Changing a nanobody against a pyrin domain-containing protein

The target is a pyrin domain-containing protein from Metatheria, shown here as what may be a single domain: KSKTPVAMDQHLTSSLDELVEHELRKFKRKLYHIALKKCYKPIPWGKLEPAHCDDLAQMLVKYYGEKYALEVTLKVLKAIHQQDVADMLLKKIQQGESGLGLSLSP

The starting nanobody, numbered sequentially rather than by an antibody scheme, is: EVQLVESGGGLVQAGGSLRLSCAASGSIENAIVIGWYRQAPGKQRVVVASIIGSDFIYYSNSVKGRFTISRDNAKNTVYLQMNSLKPEDTAVYYCWLLRPGRKYYWGQGTQVTVSS

Modelled complex:
């Protein structure tokens, strides 16, 4: 496959692309209202509401950095009952350029 | 470069417990993800448990309620407490670590064998 490591925003985009339109709207709304660590601010609703998945992923990384963007994304996915998408995101990150080939057990 | 060394595996009866340790040669405090996966002979590698960011913890359904992941940043060590072990838990257990900048690390593994 690719020899170049996949950027965090690309991992997030792939996962968000698994959401159909009404699920993506739930994601954005939950993201806007989720409790954040003290040093972080919510992404303004005016930016979230119109965002396509790739823009949304880029904003998550821009506002929160790689580590917290991943944490927040997984939290929101779990909260909107998209555990399968969250599990796949974790799998893809573990599979990265390292070639670990990790799977989630049913 | 960070090296990870797993320990604590062994042979245990079904229903028993084991505690796995993963010692890192460098700081684990800045890890984006740190966790455990396992691989049984002839099977795919599967995620067991992960710590994401500071406080998000993921468990696979097959181990939820039986296994507990934790870490000690001062000792650069990650633990997996495994209770109520089943023969199906028999595998080589690996710790792995993702650091900022897309840096992935994994250990050599420790064998866990659960007898009937």
């Amino acid at each position: 496959k690719s020899k170049t490591p996949v950027a965090m925003d690309q991992h997030l985009t792939s996962s968000l692309d698994e959401l159909v339109e009404h699920e993506l709207r739930k994601f954005k709304r939950k993201l806007y209202h989720i409790a954040l660590k003290k040093c972080y601010k919510p992404i303004p609703w005016g930016k979230l509401e119109p965002a396509h998945c790739d823009d949304l992923a880029q904003m998550l990384v821009k506002y929160y950095g790689e580590k917290y963007a991943l944490e927040v994304t997984l939290k929101v996915l779990k909260a909107i009952h998209q555990q399968d998408v969250a599990d796949m995101l974790l799998k893809k990150i573990q599979q990265g350029e390292s070639g670990l080939g990790l799977s989630l057990s049913p | 470069e960070v090296q990870l060394v797993e320990s604590g595996g062994g042979l245990v009866q079904a229903g028993g417990s084991l505690r796995l340790s993963c010692a890192a040669s460098g700081s684990i405090e800045n890890a984006i993800v740190i966790g455990w996966y396992r691989q049984a002979p002839g099977k795919q590698r599967v995620v067991v448990a992960s710590i994401i960011g500071s406080d998000f913890i993921y468990y696979s359904n097959s181990v939820k309620g039986r296994f507990t992941i934790s870490r000690d940043n001062a000792k650069n060590t990650v633990y997996l407490q495994m209770n109520s072990l089943k023969p199906e838990d028999t595998a080589v257990y690996y710790c792995w670590l993702l650091r900022p900048g897309r840096k992935y690390y994994w250990g050599q593994g420790t064998q866990v064998t659960v007898s009937s």

All structures and changes in binding come from computational prediction, not from measurement.

What happens when the binder takes p.Ser50Trp and p.Gly53Gln, both in CDR2? The modelled interface deteriorates sharply. Ser50 only grazes the target's Gln94, and Gly53 its Lys67 and Glu71. With the larger side chains, no reliable bound arrangement emerges. Crowding is plausible, but neither mutation can be singled out, and the starting sequence remains the working design.

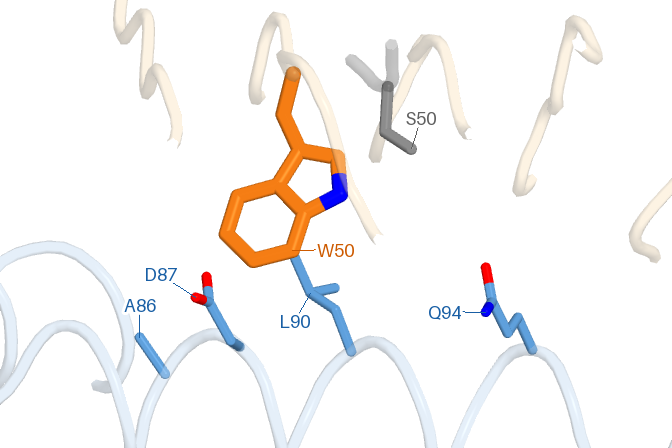
The p.Ser50Trp site near target Asp87, Leu90 and Gln94, with the old side chain gray, the new one orange and target residues blue. Here and below, any dashes link polar atoms that lie close in one sampled model; only those that persist from model to model count as bonds in the text.

How does the binder fare with p.Ser54Asp in CDR2 and p.Tyr104Gln in CDR3? It is a better predicted binder. Ser54 hydrogen-bonds to the target's Lys37, whereas Asp54 forms salt bridges with Lys37 and Lys67 and keeps a backbone hydrogen bond to Glu71. The lysines probably offset the like charge of Glu71. Gln104 rests against target Glu97 and Ser98, where tyrosine met Gly96 and Ser98. The binder also shifts, so the credit cannot be divided. Both mutations enter the working design.

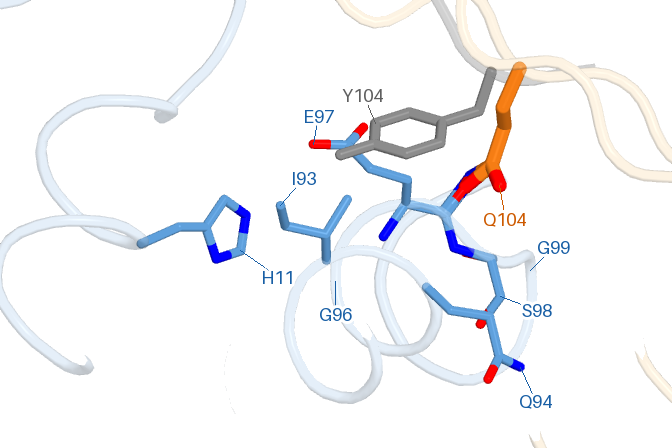
The p.Tyr104Gln site with target Gly96, Glu97 and Ser98.

What follows from p.Tyr58Lys in CDR2 with p.Trp96Phe in CDR3? The modelled interface holds about level. Lys58 turns tyrosine's hydrogen bond with target Asp87 into a salt bridge and still touches Leu90. The smaller Phe96 loses tryptophan's packing against target Ile93 and Gln94. A gain may cancel a loss, and neither mutation is kept.

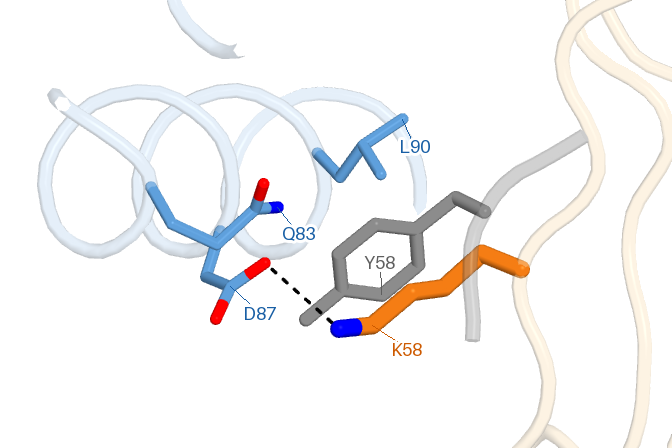
The p.Tyr58Lys site with target Gln83, Asp87 and Leu90.

What about p.Ile52His in CDR2 together with p.Pro100Arg in CDR3? This is a much poorer predicted binder, and it is set aside. Ile52 lies against the target's Leu70, Glu71, Leu74 and Leu90, while Pro100 only brushes Glu66. The variant has no dependable placement on the target. Polar histidine may suit the leucines badly, or losing proline may loosen CDR3.

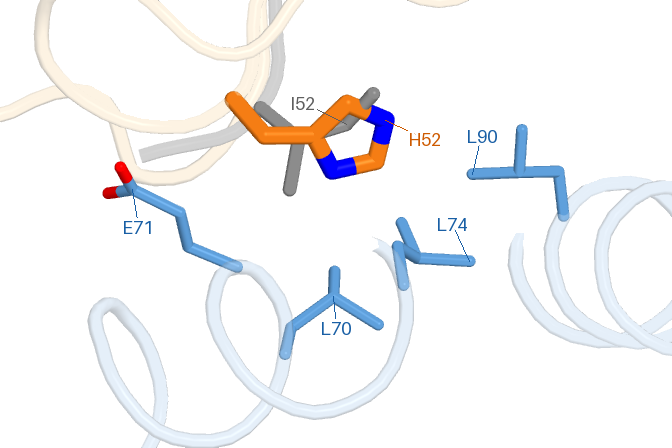
The p.Ile52His variant laid onto the earlier design's pose, with target Leu70, Leu74 and Leu90.

How do p.Gly53His and p.Phe56Trp act together in CDR2? Predicted binding is essentially unchanged. Unlike glycine, His53 hydrogen-bonds to target Lys37 and Glu71 and lies against Lys67 and Tyr68. Its binder neighbor Asp54, however, loses its bonds to Lys67 and Glu71. Trp56 keeps phenylalanine's contacts with target Glu71, Leu74 and Lys75 but misses Lys78. The new contacts seem merely to replace old ones, and the working design stands.

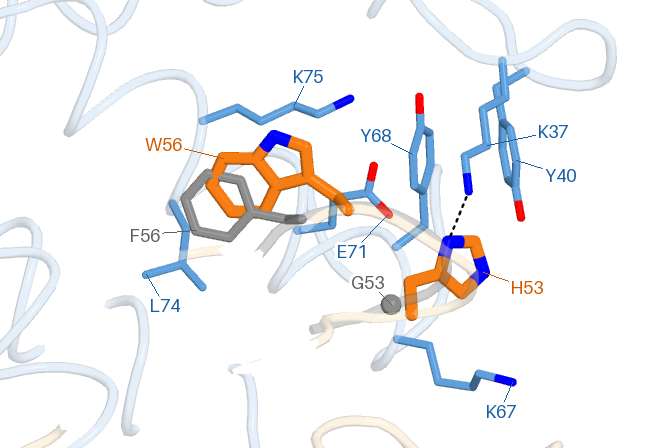
The p.Gly53His and p.Phe56Trp sites with target Lys37, Lys67, Glu71, Leu74 and Lys75.

What does p.Gly53Ala do alone? The modelled interface deteriorates. The added methyl group packs against target Lys67 and Glu71, but the binder's Asp54 loses its backbone hydrogen bond to Glu71. Glycine may permit a loop shape that favors this bond. Size alone is an unlikely explanation, since histidine was tolerated alongside Trp56. Gly53 stays.

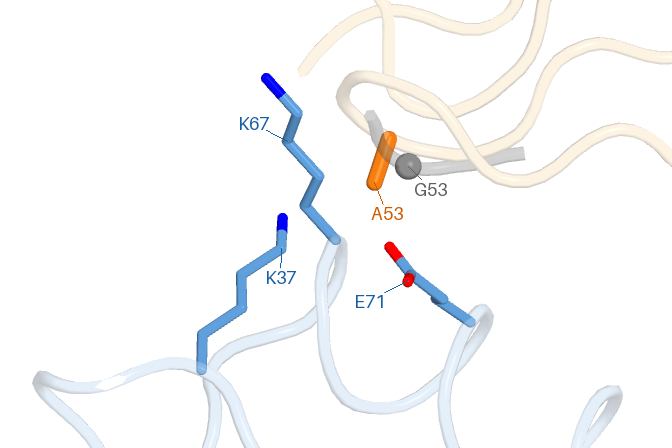
The p.Gly53Ala site with target Lys37, Lys67 and Glu71.

What comes of p.Ala31Ser in CDR1 with p.Asp54Arg? The pair makes a poorer predicted binder and is dropped. Residue 31 only skims target Lys67 in either form. Arg54 gives up aspartate's salt bridges and finds no lasting partner, and the binder shifts. A positive charge beside the target's Lys37 and Lys67 is the likelier cause, although it is not tested alone.

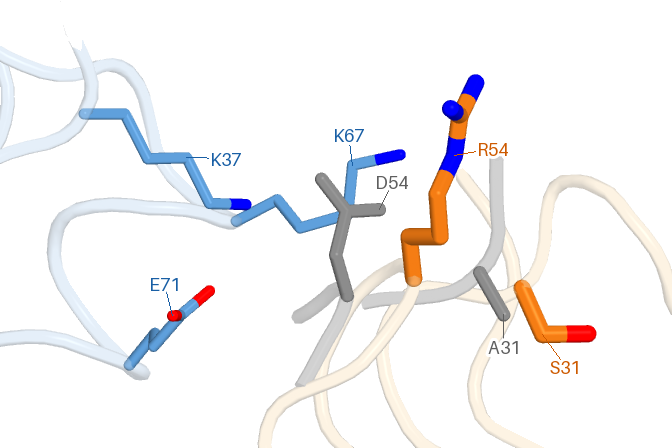
The p.Asp54Arg and p.Ala31Ser sites with target Lys37, Lys67 and Glu71.

How does p.Phe56Trp fare when its partner is p.Gly101Pro in CDR3? The modelled interface deteriorates, so neither is retained. Trp56 lies against target Leu74, Lys75 and Lys78 but leaves Glu71. Pro101 loses glycine's faint contact with target Pro5 and Glu66. Proline restricts the backbone and lacks an amide hydrogen, which may matter here, but either mutation could contribute.

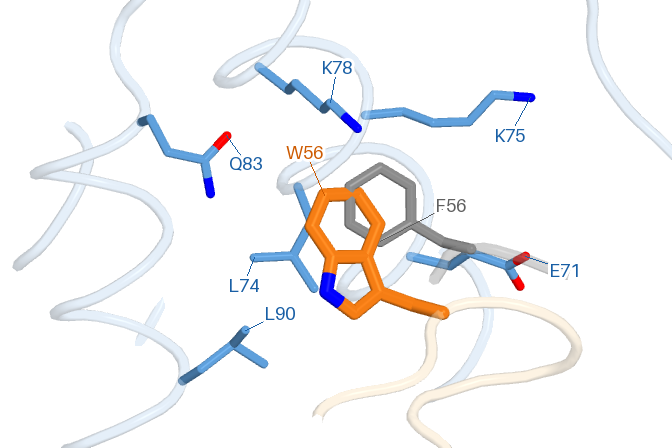
The p.Phe56Trp site with target Glu71, Leu74, Lys75 and Lys78.

What is the effect of reversing a CDR1 charge with p.Glu29Arg? Predicted binding hardly moves. Residue 29 hydrogen-bonds to target Lys67 through its backbone, which arginine supplies just as glutamate does. The working design keeps Glu29.

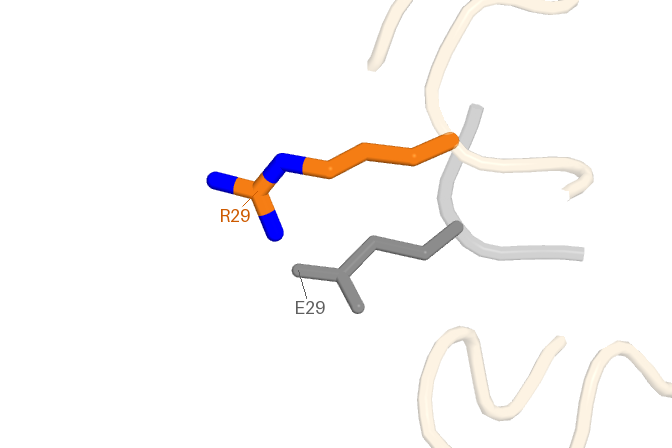
The p.Glu29Arg site, with no target residue close enough to be drawn.

Where do p.Gly53Thr and p.Pro100Tyr lead? The modelled interface deteriorates greatly, and both are discarded. The original glycine and proline make only glancing contact, with target Lys67 and Glu71 and with Glu66 respectively. The variant yields no trustworthy complex to inspect. Both original residues may shape their loops, though this step cannot separate their roles.

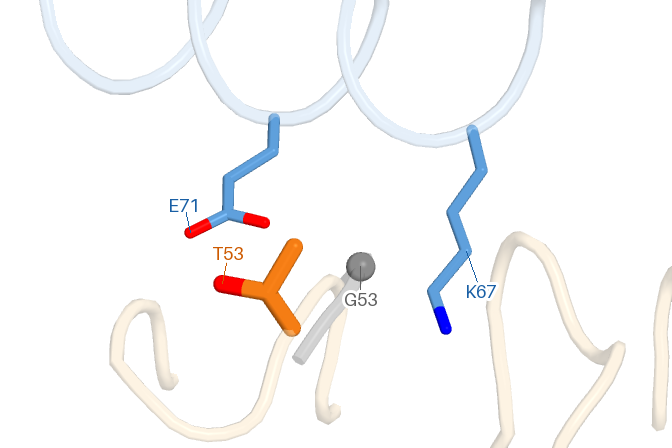
The p.Gly53Thr variant laid onto the earlier design's pose, with target Lys67 and Glu71.

What happens with p.Asn30Lys in CDR1 and p.Asp54Glu? The result is a poorer predicted binder, which is not kept. Glu54 preserves the salt bridge to target Lys67 and the backbone bond to Glu71, but loses Lys37. Aspartate's shorter reach may fit the lysines better. Lys30, like asparagine, scarcely meets target Lys67, though its added positive charge could also count.

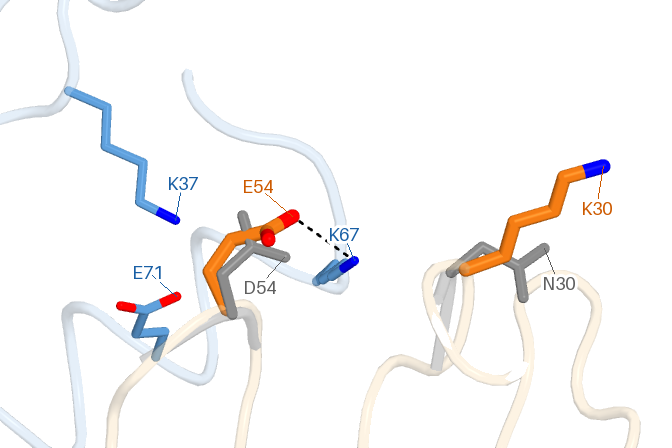
The p.Asp54Glu and p.Asn30Lys sites with target Lys37, Lys67 and Glu71.

How does the binder respond to p.Val33Ile in CDR1 with p.Phe56Leu? The modelled interface improves greatly. Isoleucine's extra carbon turns a marginal contact with target Leu70 into hydrophobic packing. Leu56 stays against target Glu71, Leu74 and Lys75 while releasing Lys78, so an aromatic ring seems unnecessary. The binder's Tyr37 and Ser50 also gain hydrogen bonds to target Gln94. The two mutations share the credit and join the working design.

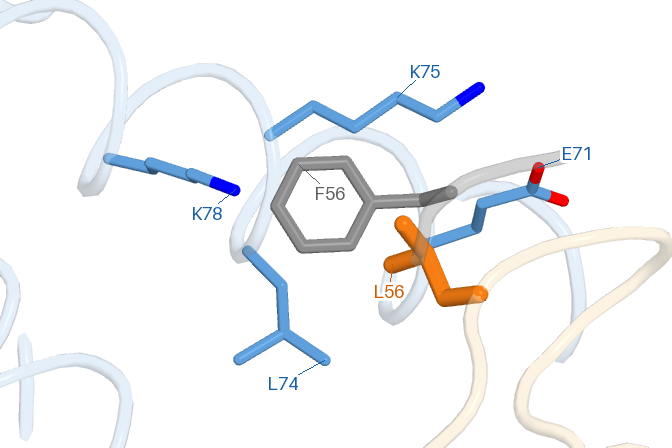
The p.Phe56Leu site with target Glu71, Leu74, Lys75 and Lys78.

What does shortening a side chain with p.Glu29Ala do? The modelled interface is much the same. Alanine keeps the backbone hydrogen bond to target Lys67, as arginine did, suggesting that this side chain matters little. The mutation is not carried forward.

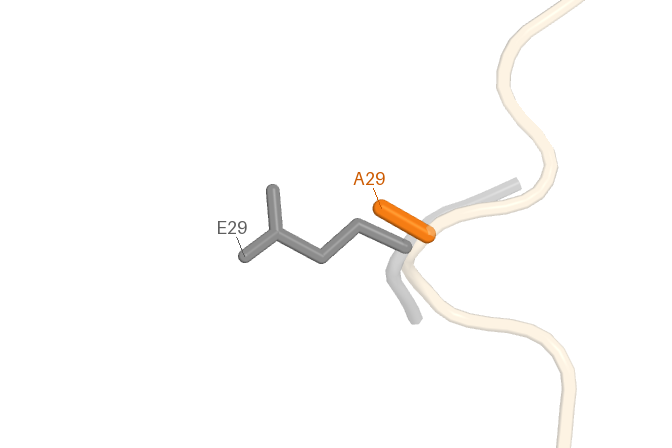
The p.Glu29Ala site, with no target residue close enough to be drawn.

What results from p.Ile52Ala with p.Gly101Tyr? Together they give a poorer predicted binder. Ala52 hardly reaches target Leu70 and Leu90, against which isoleucine packs, while Tyr101 keeps the backbone hydrogen bond that glycine now makes to Glu66. The binder shifts, and its Asp54 loses both salt bridges. Lost hydrophobic bulk may unsettle CDR2, although tyrosine could contribute. The working design is unaltered.

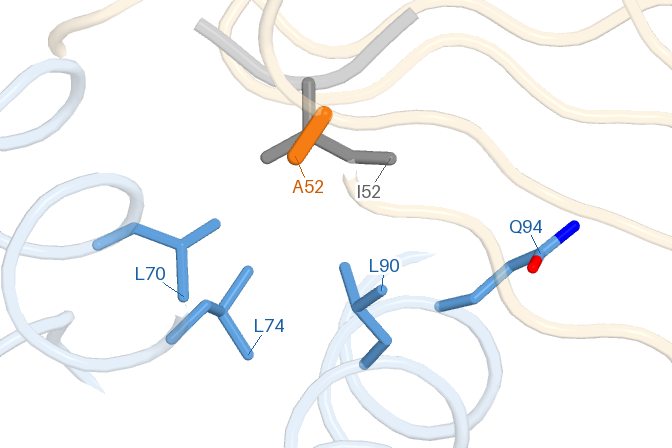
The p.Ile52Ala site with target Leu70, Leu74 and Leu90.

What if p.Gly53Thr is combined with p.Asp54Lys? The modelled interface deteriorates severely, and the pair is dropped. Thr53 presses against target Glu71, but Lys54 holds none of aspartate's contacts, and the binder's Glu29 loses its bond to Lys67. As with arginine, repulsion from the target's lysines is plausible. Threonine may add to the damage, having appeared in another large decline.

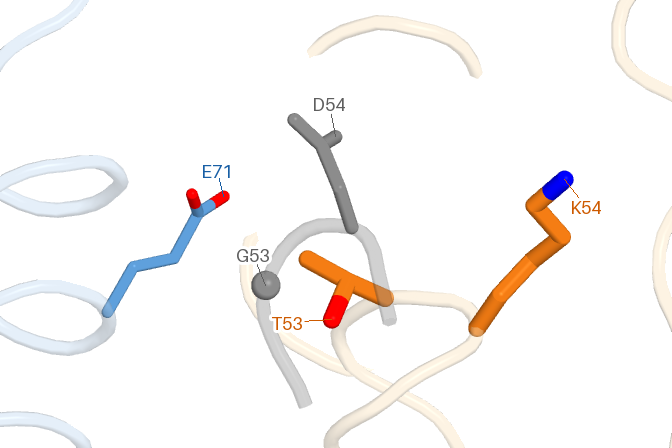
The p.Asp54Lys and p.Gly53Thr sites near target Glu71, with the old binder laid onto the new pose.

What does p.Arg102Met do in CDR3? It makes a far better predicted binder. Arg102 hydrogen-bonds to the backbone of target Pro5 and lies along Pro5, Val6 and Ala7. Met102 gives up that bond and packs against Pro5, Ala7 and Met8, a nonpolar patch that probably prefers an uncharged, flexible chain. In the binder's framework, Arg45 and Val47 also gain backbone hydrogen bonds to target Gln95. This mutation earns the gain alone and enters the working design.

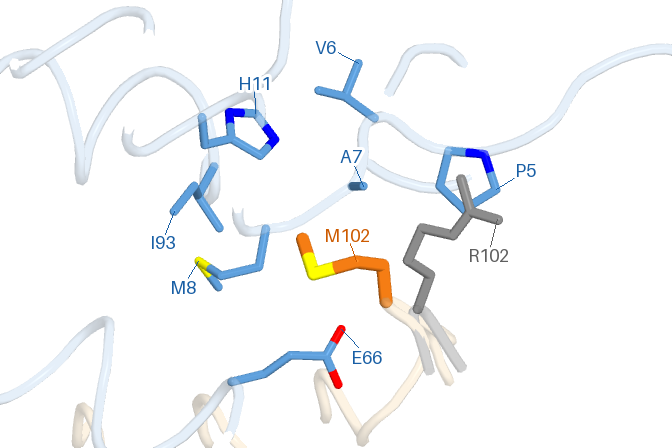
The p.Arg102Met site with target Pro5, Val6, Ala7 and Met8.

How does p.Leu98Val, also in CDR3, turn out? The modelled interface deteriorates. Leu98 only brushes target Ile93, and the shorter valine has no steady contact. The binder shifts, losing the hydrogen bonds from its Tyr37, Arg45 and Val47 to target Gln94 and Gln95. Leucine may therefore support the binder's seating more than its light contact suggests, and it stays.

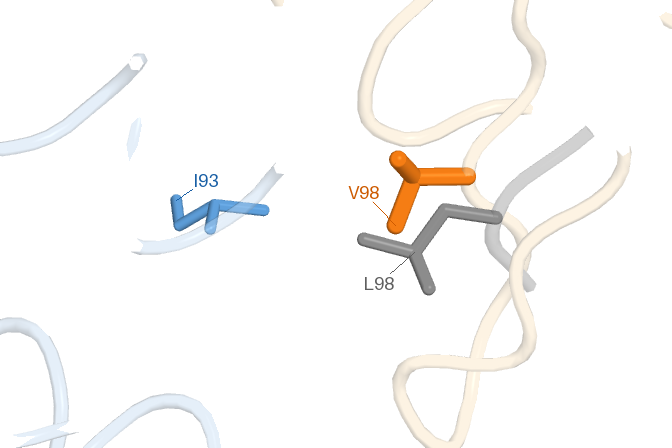
The p.Leu98Val site with target Ile93.

The best design overall carries p.Val33Ile, p.Ser54Asp, p.Phe56Leu, p.Arg102Met and p.Tyr104Gln. It has a confidently modelled interface and is a far better predicted binder than the start.

Its sequence is: EVQLVESGGGLVQAGGSLRLSCAASGSIENAIIIGWYRQAPGKQRVVVASIIGDDLIYYSNSVKGRFTISRDNAKNTVYLQMNSLKPEDTAVYYCWLLRPGMKQYWGQGTQVTVSS

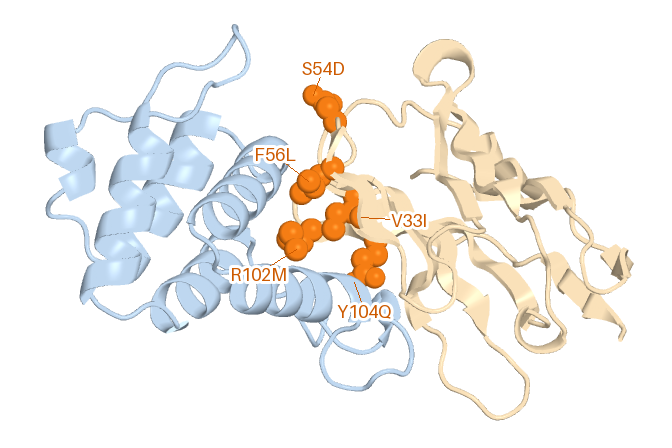
The whole final complex, with the target pale blue, the binder pale orange and side chains that differ from the start as orange spheres.

For this target, the predictions favor nonpolar side chains on its hydrophobic patches: binder Ile33 and Ile52 against Leu70, Ile52 and Tyr58 against Leu90, Leu56 against Leu74, and Met102 against Pro5, Ala7 and Met8. They favor a short acidic residue at binder position 54, within reach of target Lys37 and Lys67. They also favor keeping the hydrogen bonds from binder Tyr37, Ser50, Arg45 and Val47 to target Gln94 and Gln95. Of these side-chain preferences, only Met102 is shown by a lone mutation, and binder position 29 appears to need only its backbone.

On the binder, the predictions argue against alanine at 53 and valine at 98. With less certainty, because the mutations come in pairs, they disfavor a positive or longer side chain at 54, a small or polar one at 52, threonine at 53, tryptophan at 50, and replacing Pro100 or Gly101.